Biochemist: An arginine on one strand of this target meets several side chains from a single binder helix. The target is a protein containing the C-terminal domain of the capsular polysaccharide assembling protein CapF, and the design is a 79-residue minibinder.

The target reads: METKNIWNDVQNPLELHTDNRGSIVDIFYKSNIEHVAVINSKPNTLRGNHYHKQSTQHMLMTKGSLEYWYKPANSNEAPQMILAKEGDMVSTFPNEIHALVIRGDGNQFVVFSEGVRGGSDYESDTFRVENIVPEDKMPA

The starting binder reads: MSRAERIRRLEEEVRELLERAEKETDPEKLAEIARQIVEKLAALQGYSAVFVELLNSLERMPNVKRNREARAALRAFLY

Computed backbone of the complex, before any changes:
């Protein structure tokens, strides 16, 4: 798992420009993004509880927040959690179990996928596991 | 109704819908059944010990694999 803020953590070759009309920031440059989706979530939603073997996903928060729960696949480690807010992008790498908890008024995020996503390939790279979110942290 | 009772009822409803889906030959009717299953599975995720079993049962059906709309509904569980 890695996280960055697209407005604050801008590194070459990505650019940020700001003027009297507002701001423009690059998100990706010459990356192998093969699939893009927008997700709207209602409040008190649980997603994920799976991992991928080939795919990397980047989830950019455009509205609201996301509790991102994660742990290594085939590990006895306790899951960890980070809170992603608007402008934050969370990257999910292969062999990392992740679950997404949405609270409050729901959220919106954009998923940029590298590797096998979309068409007939996406089902073959999703490996489901039992819920990693602690019972007392589940949405209502 | 308790949460445990609600979960058991949803599990039973999904199993009944899975039996109907397996026999369904009309592509439009199959897609509607799949959407109903997906909605109930979303409510079961994280609470039901048989969630993965039920989801796999739908995904493995040959008629579902050939149905674009049913497969689109299953995308709910890829994120």
């Amino acid at each position: 798992m890695e996280t960055k803020n697209i407005w604050n953590d801008v590194q070459n070759p990505l650019e940020l420009h700001t003027d009297n009309r507002g701001s423009i920031v690059d998100i990706f440059y010459k990356s192998n993004i093969e699939h893009v989706a927008v997700i709207n979530s209602k409040p008190n939603t649980l997603r994920g509880n799976h991992y991928h073997k080939q795919s990397t996903q980047h989830m950019l928060m455009t509205k609201g927040s996301l509790e991102y729960w994660y742990k290594p696949a085939n590990s006895n480690e306790a899951p960890q959690m980070i809170l992603a807010k608007e402008g934050d992008m969370v990257s999910t790498f292969p062999n990392e179990i992740h679950a997404l908890v949405i609270r409050g008024d729901g959220n919106q995020f954009v998923v940029f996928s590298e590797g096998v996503r979309g068409g007939s390939d996406y089902e073959s790279d999703t490996f489901r596991v039992e819920n990693i979110v602690p019972e007392d942290k589940m949405p209502a | 109704m308790s949460r445990a009772e609600r979960i058991r009822r949803l599990e039973e409803e999904v199993r009944e819908l899975l039996e109907r889906a397996e026999k369904e030959t009309d592509p439009e009717k199959l897609a509607e059944i799949a959407r109903q299953i997906v909605e109930k599975l979303a409510a079961l995720q994280g609470y039901s010990a048989v969630f993965v079993e039920l989801l796999n049962s739908l995904e493995r059906m040959p008629n579902v694999k050939r149905n674009r709309e049913a497969r689109a509904a299953l995308r709910a569980f890829l994120y």

Structural biologist: That arginine is R128, facing the binder's V52, L55 and E59 on helix 3. The binder's helix 5 lies against target Y122, and its terminal Y79 reaches target I39 and V111. All structures and binding effects here are computed, not measured, and may be mistaken.

Biochemist: Suppose the binder takes N56E/L78Y. What happens to binding?

Structural biologist: Predicted binding increases, and this mutant becomes the template. On helix 3, N56 only grazes target R128, whereas the negatively charged E56 forms a salt bridge with it. On helix 5, Y78 keeps the leucine's packing against target Y122 and T126 and extends it to E123, though a backbone hydrogen bond to R117 drops out. Either replacement could account for the gain.

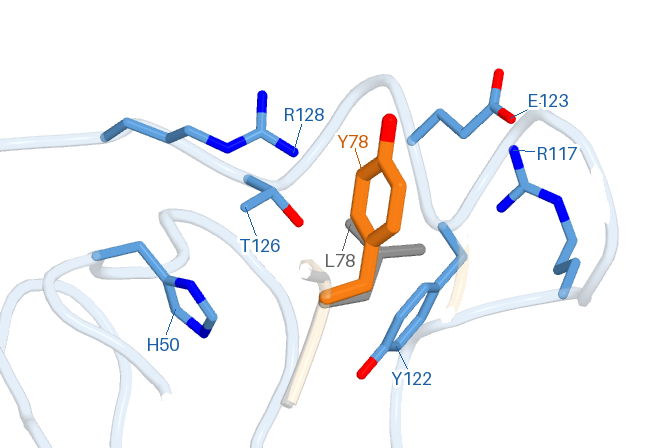
L78Y near target Y122, E123 and T126, with the old side chain gray, the new one orange and target residues blue. Each close-up shows one of several predicted models, with close polar atoms joined by dashes; the discussion ignores those that don't recur across predictions.

Biochemist: Does L55I outperform the template?

Structural biologist: No, they are predicted to perform alike, so L55 stays. Leucine and isoleucine both rest against target R128. An arginine has a hydrocarbon stem beneath its charged tip, and either shape seems able to cover it.

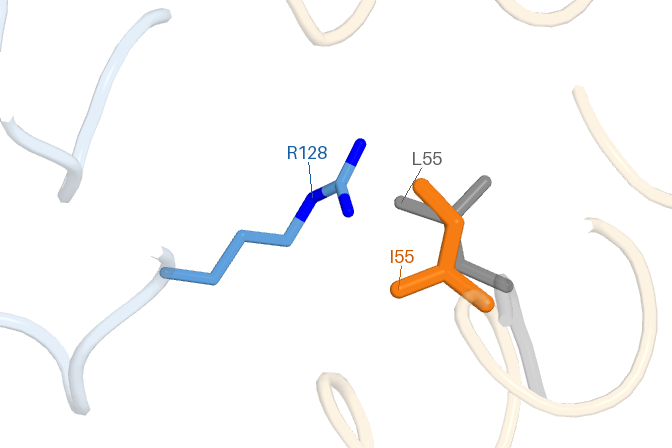
L55I beside target R128.

Biochemist: With G46M, is binding tightened or loosened?

Structural biologist: Loosened, going by the prediction. The binder's G46 sits in a loop that brushes target L46, N131 and M138. The methionine mutant has no reliable placement, so I can't describe its contacts. The loop may lack room for a side chain, or need a backbone shape that glycine adopts easily.

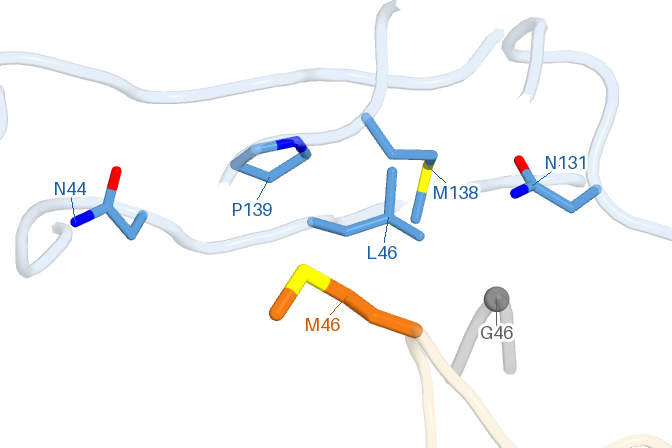
G46M near target L46, N131 and M138.

Biochemist: Is Q45N/R75K a help, a hindrance or neither?

Structural biologist: A predicted help, and both go into the template. In the binder's loop, the shorter N45 keeps the glutamine's hydrogen bond to the backbone of target G48, adds one to N49 and leans on L46. On helix 5, R75 hardly reaches target G119, while K75 hydrogen-bonds to target Y122, as the binder's Y79 now does too. Both regions gain polar contacts, so the credit can't be assigned.

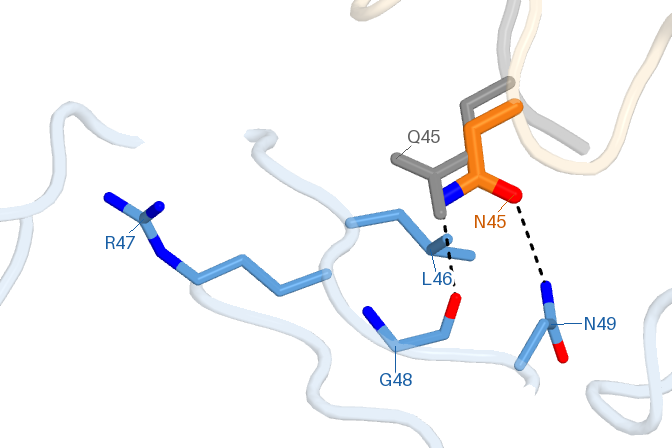
Q45N alongside target L46, G48 and N49.

Biochemist: What is the expected outcome of R3Q/R71Q?

Structural biologist: Probably unchanged binding, and the template keeps both arginines. Position 3, on helix 1, gives up a hydrogen bond to the backbone of target A140. Position 71, on helix 5, trades a glancing touch on target G119 and S120 for one on E123. The binder's Y79 gains a backbone hydrogen bond with target G48. These arginines may contribute little, or the changes may cancel.

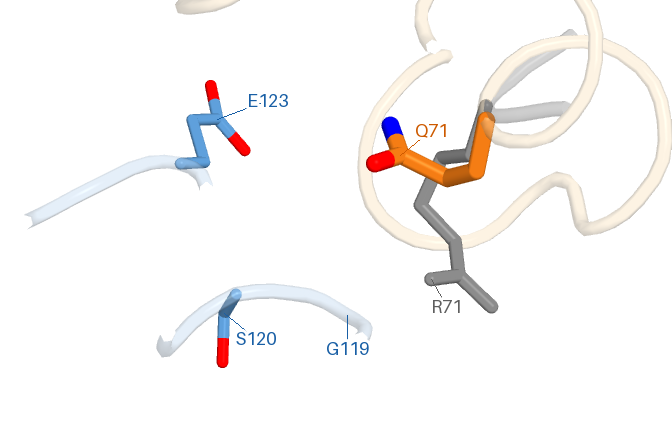
R71Q near target G119, S120 and E123.

Biochemist: Say K40L/Y78E goes in. What does binding do?

Structural biologist: It decreases in the prediction. Position 40, on helix 2, has no lasting target contact either way. E78 still meets target Y122, but loses the tyrosine's packing on E123 and T126, and its backbone hydrogen bond moves from R117 to Y122. The binder's N45 also loses its hydrogen bonds. I suspect glutamate covers this patch poorly, with its charge unwelcome near target E123, though K40L could act through the fold.

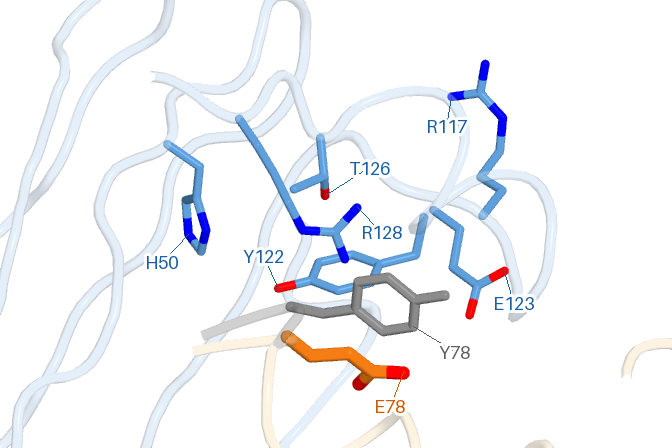
Y78E among target R117, Y122, E123 and T126.

Biochemist: Does L55D/Y78K bind better than the template?

Structural biologist: No, it is predicted to do far worse, with no trustworthy pose to inspect. Aspartate removes the leucine lying against target R128, and lysine removes the ring lying against Y122, E123 and T126. The new charges look complementary to R128 and E123 on paper, but perhaps cannot make up for the lost packing.

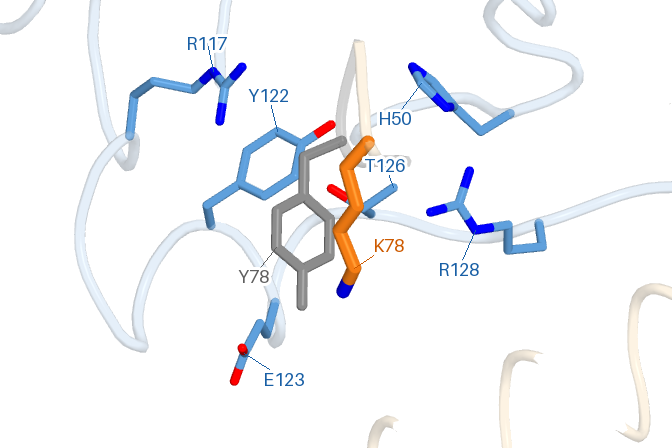
Y78K near target Y122, E123 and T126.

Biochemist: Does E13G/E59V tighten binding or loosen it?

Structural biologist: It tightens it, by the look of the model, and this is the new template. Position 13, on helix 1, makes no stable target contact before or after. On helix 3, V59 gives up the glutamate's salt bridge with target R128 and packs on E123. The binder's E56, whose bridge to R128 had lapsed, takes it up again, and K75 settles against target Y122, although F77 loses its backbone hydrogen bond to R128. Possibly one glutamate serves the arginine well enough, but E59V isn't tested alone.

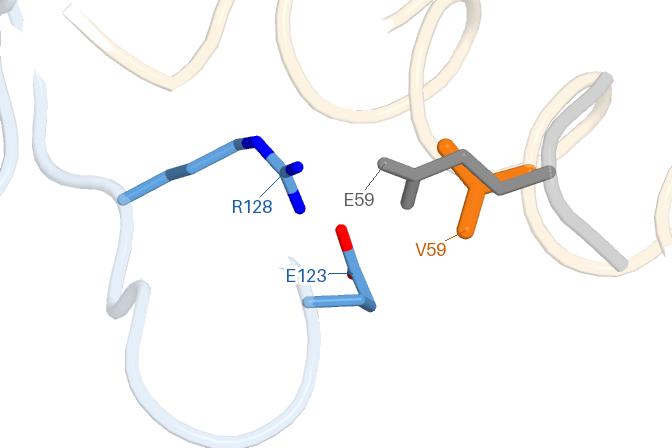
E59V with target E123 and R128.

Biochemist: What's your verdict on G46Y/Y78F?

Structural biologist: A large hindrance, as predicted, and the binder's position becomes uncertain. In the template, the backbone of G46 hydrogen-bonds to target N131, and a bulky ring could disturb that close approach. Phenylalanine at 78 lacks the hydroxyl that presumably makes the tyrosine's hydrogen bond to target E123. Since G46M is unfavorable alone, I can't conclude that the hydroxyl is essential.

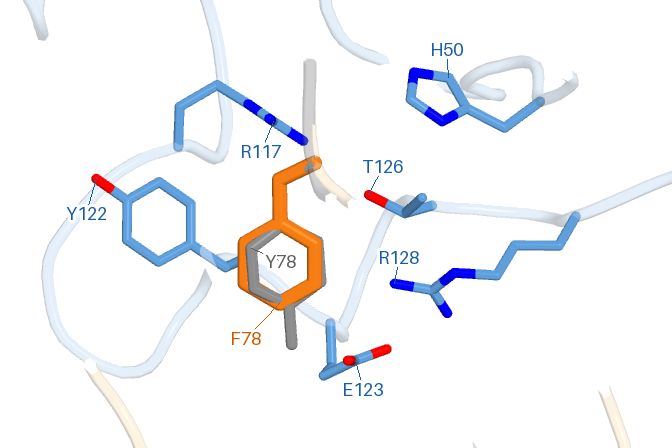
Y78F near target Y122, E123 and T126.

Biochemist: What should I expect from A76G?

Structural biologist: Probably improved binding, so the template takes G76. This helix 5 position only skims target R47 with either residue. Elsewhere, the binder's N45 exchanges its hydrogen bonds to target G48 and N49 for one to the backbone of L46. E56 packs against target R128, while the binder's R60 comes near that like charge. Glycine may let the helix end adjust, but the contacts offer no clear explanation.

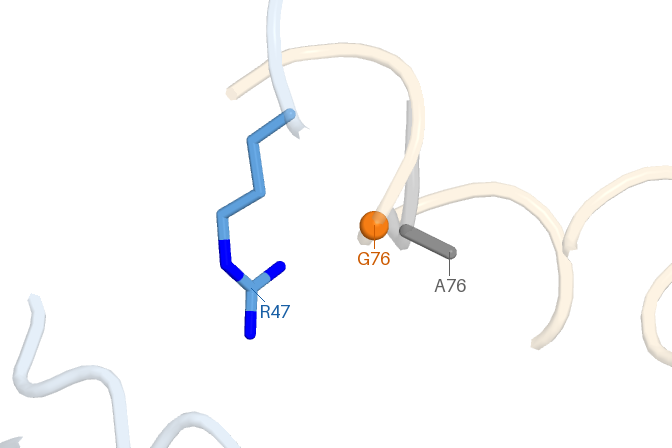
A76G beside target R47.

Biochemist: If V52D/L55Y is introduced, what happens to binding?

Structural biologist: Computed binding falls steeply, and no dependable pose emerges. The original valine and leucine both lie against target R128. Aspartate puts a charge into that packing, and tyrosine needs much more space than leucine or the tolerated isoleucine. Either could spoil the fit.

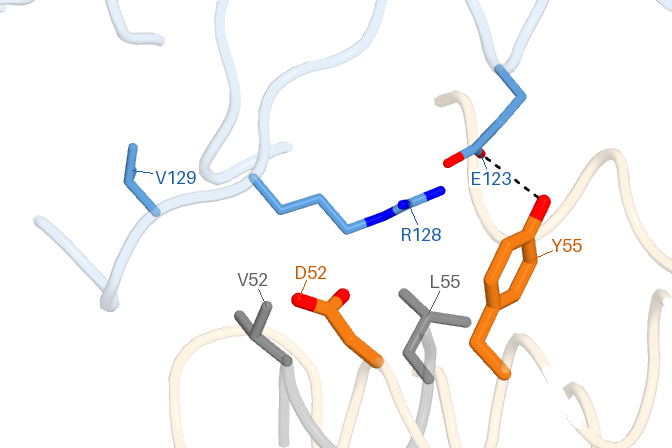
L55Y and V52D near target E123, R128 and V129.

Biochemist: Does E56M/R60H outdo the template?

Structural biologist: No, it underperforms in the prediction. M56 still packs on target R128 but cannot form the salt bridge, and H60 has no persistent target contact. The mutant removes like-charge approaches between E56 and target E123 and between R60 and target R128, and restores the backbone hydrogen bond from the binder's F77 to R128. That it still loses suggests the salt bridge is valuable, though R60H may share the blame.

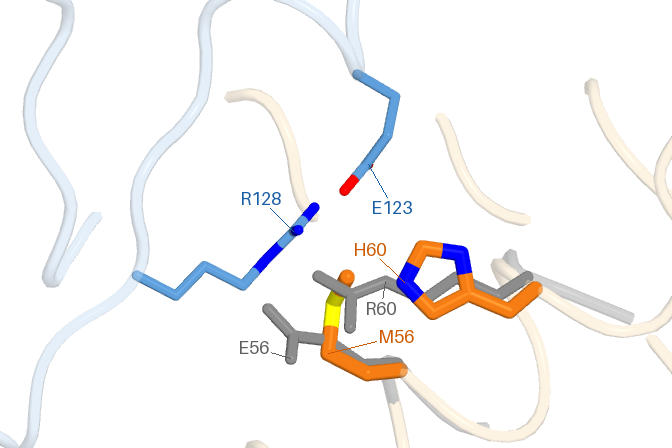
E56M and R60H with target E123 and R128.

Biochemist: Is binding tighter or looser with F77Y/Y78A/Y79D?

Structural biologist: Much looser, the model suggests, and it cannot place the binder with confidence. F77 only grazes target H50, but its neighbors do much more. Alanine strips away the ring at 78, and aspartate replaces a ring that packs on target I39, V111 and Y122. Losing both aromatic surfaces and offering a charge to hydrophobic residues is a plausible cause.

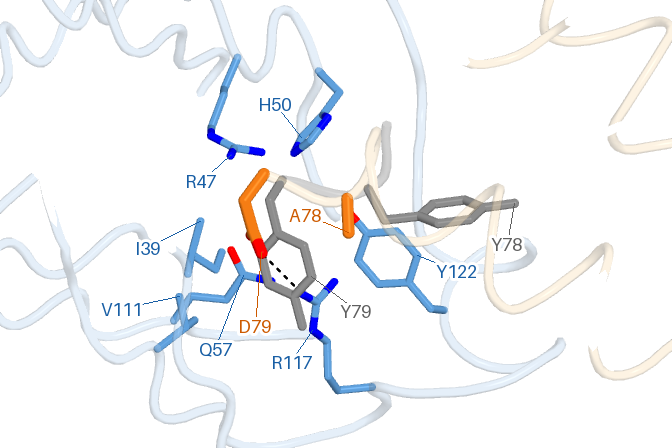
Y79D and Y78A near target I39, V111, R117 and Y122.

Biochemist: And Y79A alone: help, hindrance or neither?

Structural biologist: A major hindrance to predicted binding. A79 keeps the backbone hydrogen bond with target G48, but loses the packing on I39, V111 and Y122 and the hydrogen bond to Y122. The binder's K75 also stops packing on Y122. With just one replacement, this points directly to the tyrosine side chain as an anchor.

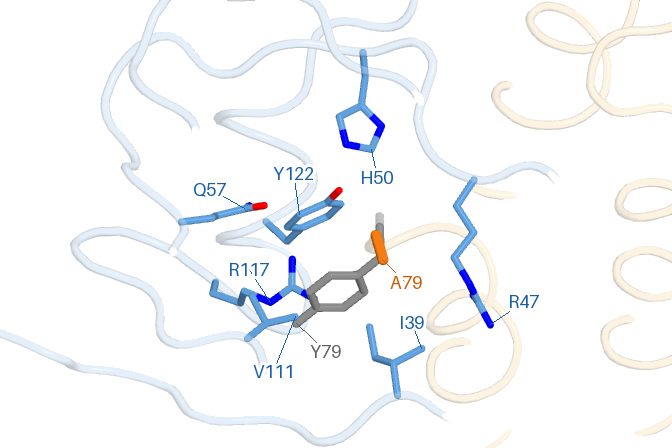
Y79A near target I39, V111 and Y122.

Biochemist: What outcome is expected for G46V/G76S?

Structural biologist: Probably much diminished binding. S76, like glycine, scarcely meets target R47. V46 loses the backbone hydrogen bond to target N131, and the loop's contacts shift: the binder's Y47 leaves target M138 and P139 for N49 and N131, and V52 comes off R128. Valine is the likelier culprit, since every mutant with a side chain at 46 fares worse, but serine isn't cleared.

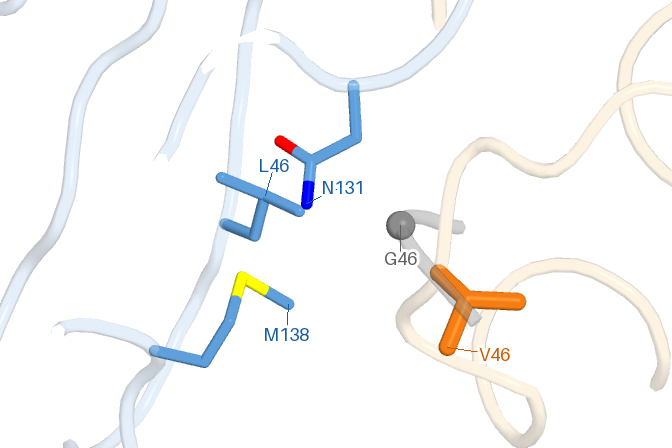
G46V near target L46, N131 and M138.

Biochemist: Suppose we have V38A/Y47K/V52N. How does binding respond?

Structural biologist: It is predicted to increase, and all three enter the template. Position 38, on helix 2, stays out of steady contact. In the loop, K47 gives up the tyrosine's packing on target M138 and hydrogen bond to P139, and only brushes A140. N52 keeps the valine's packing on target R128 and adds a hydrogen bond to the backbone of V129. The binder's R71 now rests on target S120, while V59 leaves E123. A neutral amide suits a strand's exposed backbone, so N52 is an appealing explanation, though not an isolated one.

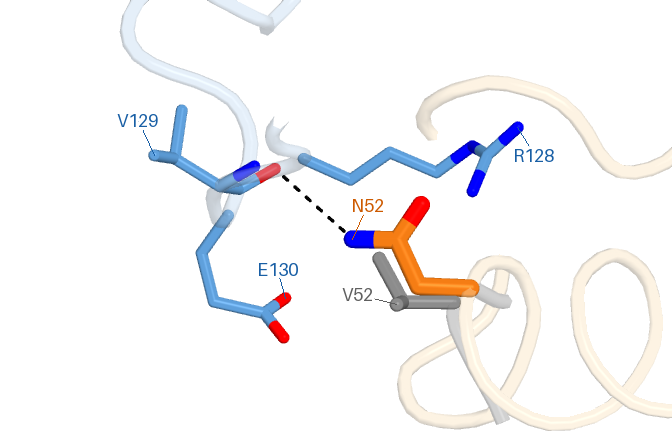
V52N alongside target R128, V129 and E130.

Biochemist: Does V59I/Y78R outperform the template?

Structural biologist: No, its predicted binding is far weaker. I59 packs on target E123, which the valine barely reaches. R78 holds on to target Y122 but loses the tyrosine's contacts with R117, E123 and T126. The binder's N52 and E56 stop packing on target R128, and R60 loses a salt bridge with E123. A flexible arginine probably substitutes poorly for the ring, though the larger isoleucine might also displace helix 3.

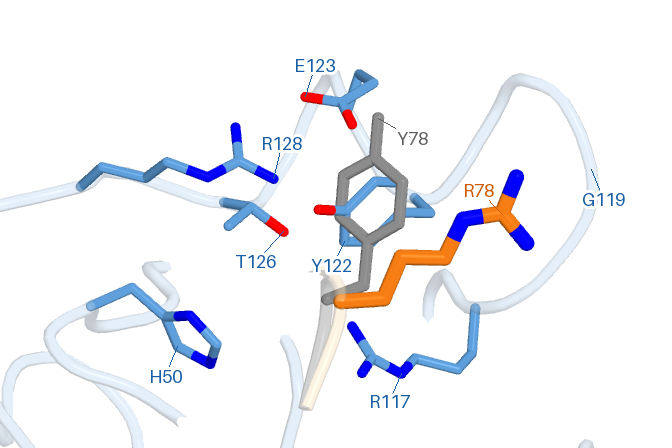
Y78R among target R117, Y122, E123 and T126.

Biochemist: Which design comes out best overall?

Structural biologist: The template carrying E13G/V38A/Q45N/Y47K/V52N/N56E/E59V/R75K/A76G/L78Y. Its modelled interface is confident, and it is predicted to bind far better than the starting design.

Its sequence is: MSRAERIRRLEEGVRELLERAEKETDPEKLAEIARQIAEKLAALNGKSAVFNELLESLVRMPNVKRNREARAALKGFYY

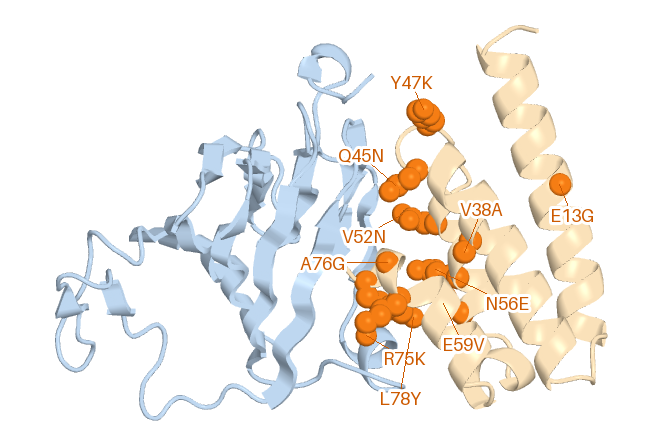
The whole final complex, with the target pale blue, the binder pale orange and side chains that differ from the start as orange spheres.

Biochemist: So what does this target want from a binder?

Structural biologist: The predictions favor tyrosines at binder positions 78 and 79. Y79 has the clearest support, covering target I39, V111 and Y122. Y78 spans target Y122, E123 and T126, though its replacements all come with other changes. K75 adds a hydrogen bond to Y122.

Around target R128, they favor leucine or isoleucine at binder position 55, glutamate at 56 for the salt bridge, and a compact neutral residue at 52, where asparagine also reaches the V129 backbone. The binder's R60 pairs with target E123. Glycine is preferred at 46 and 76, with N45 meeting target L46.

They argue against side chains at binder position 46, trimming Y79, and charged residues in place of Y78. Aspartate at 52 or 55 and tyrosine at 55 are suspect too, though each appears only in combination. An opposite charge nearby seems a poor reason to give up close packing.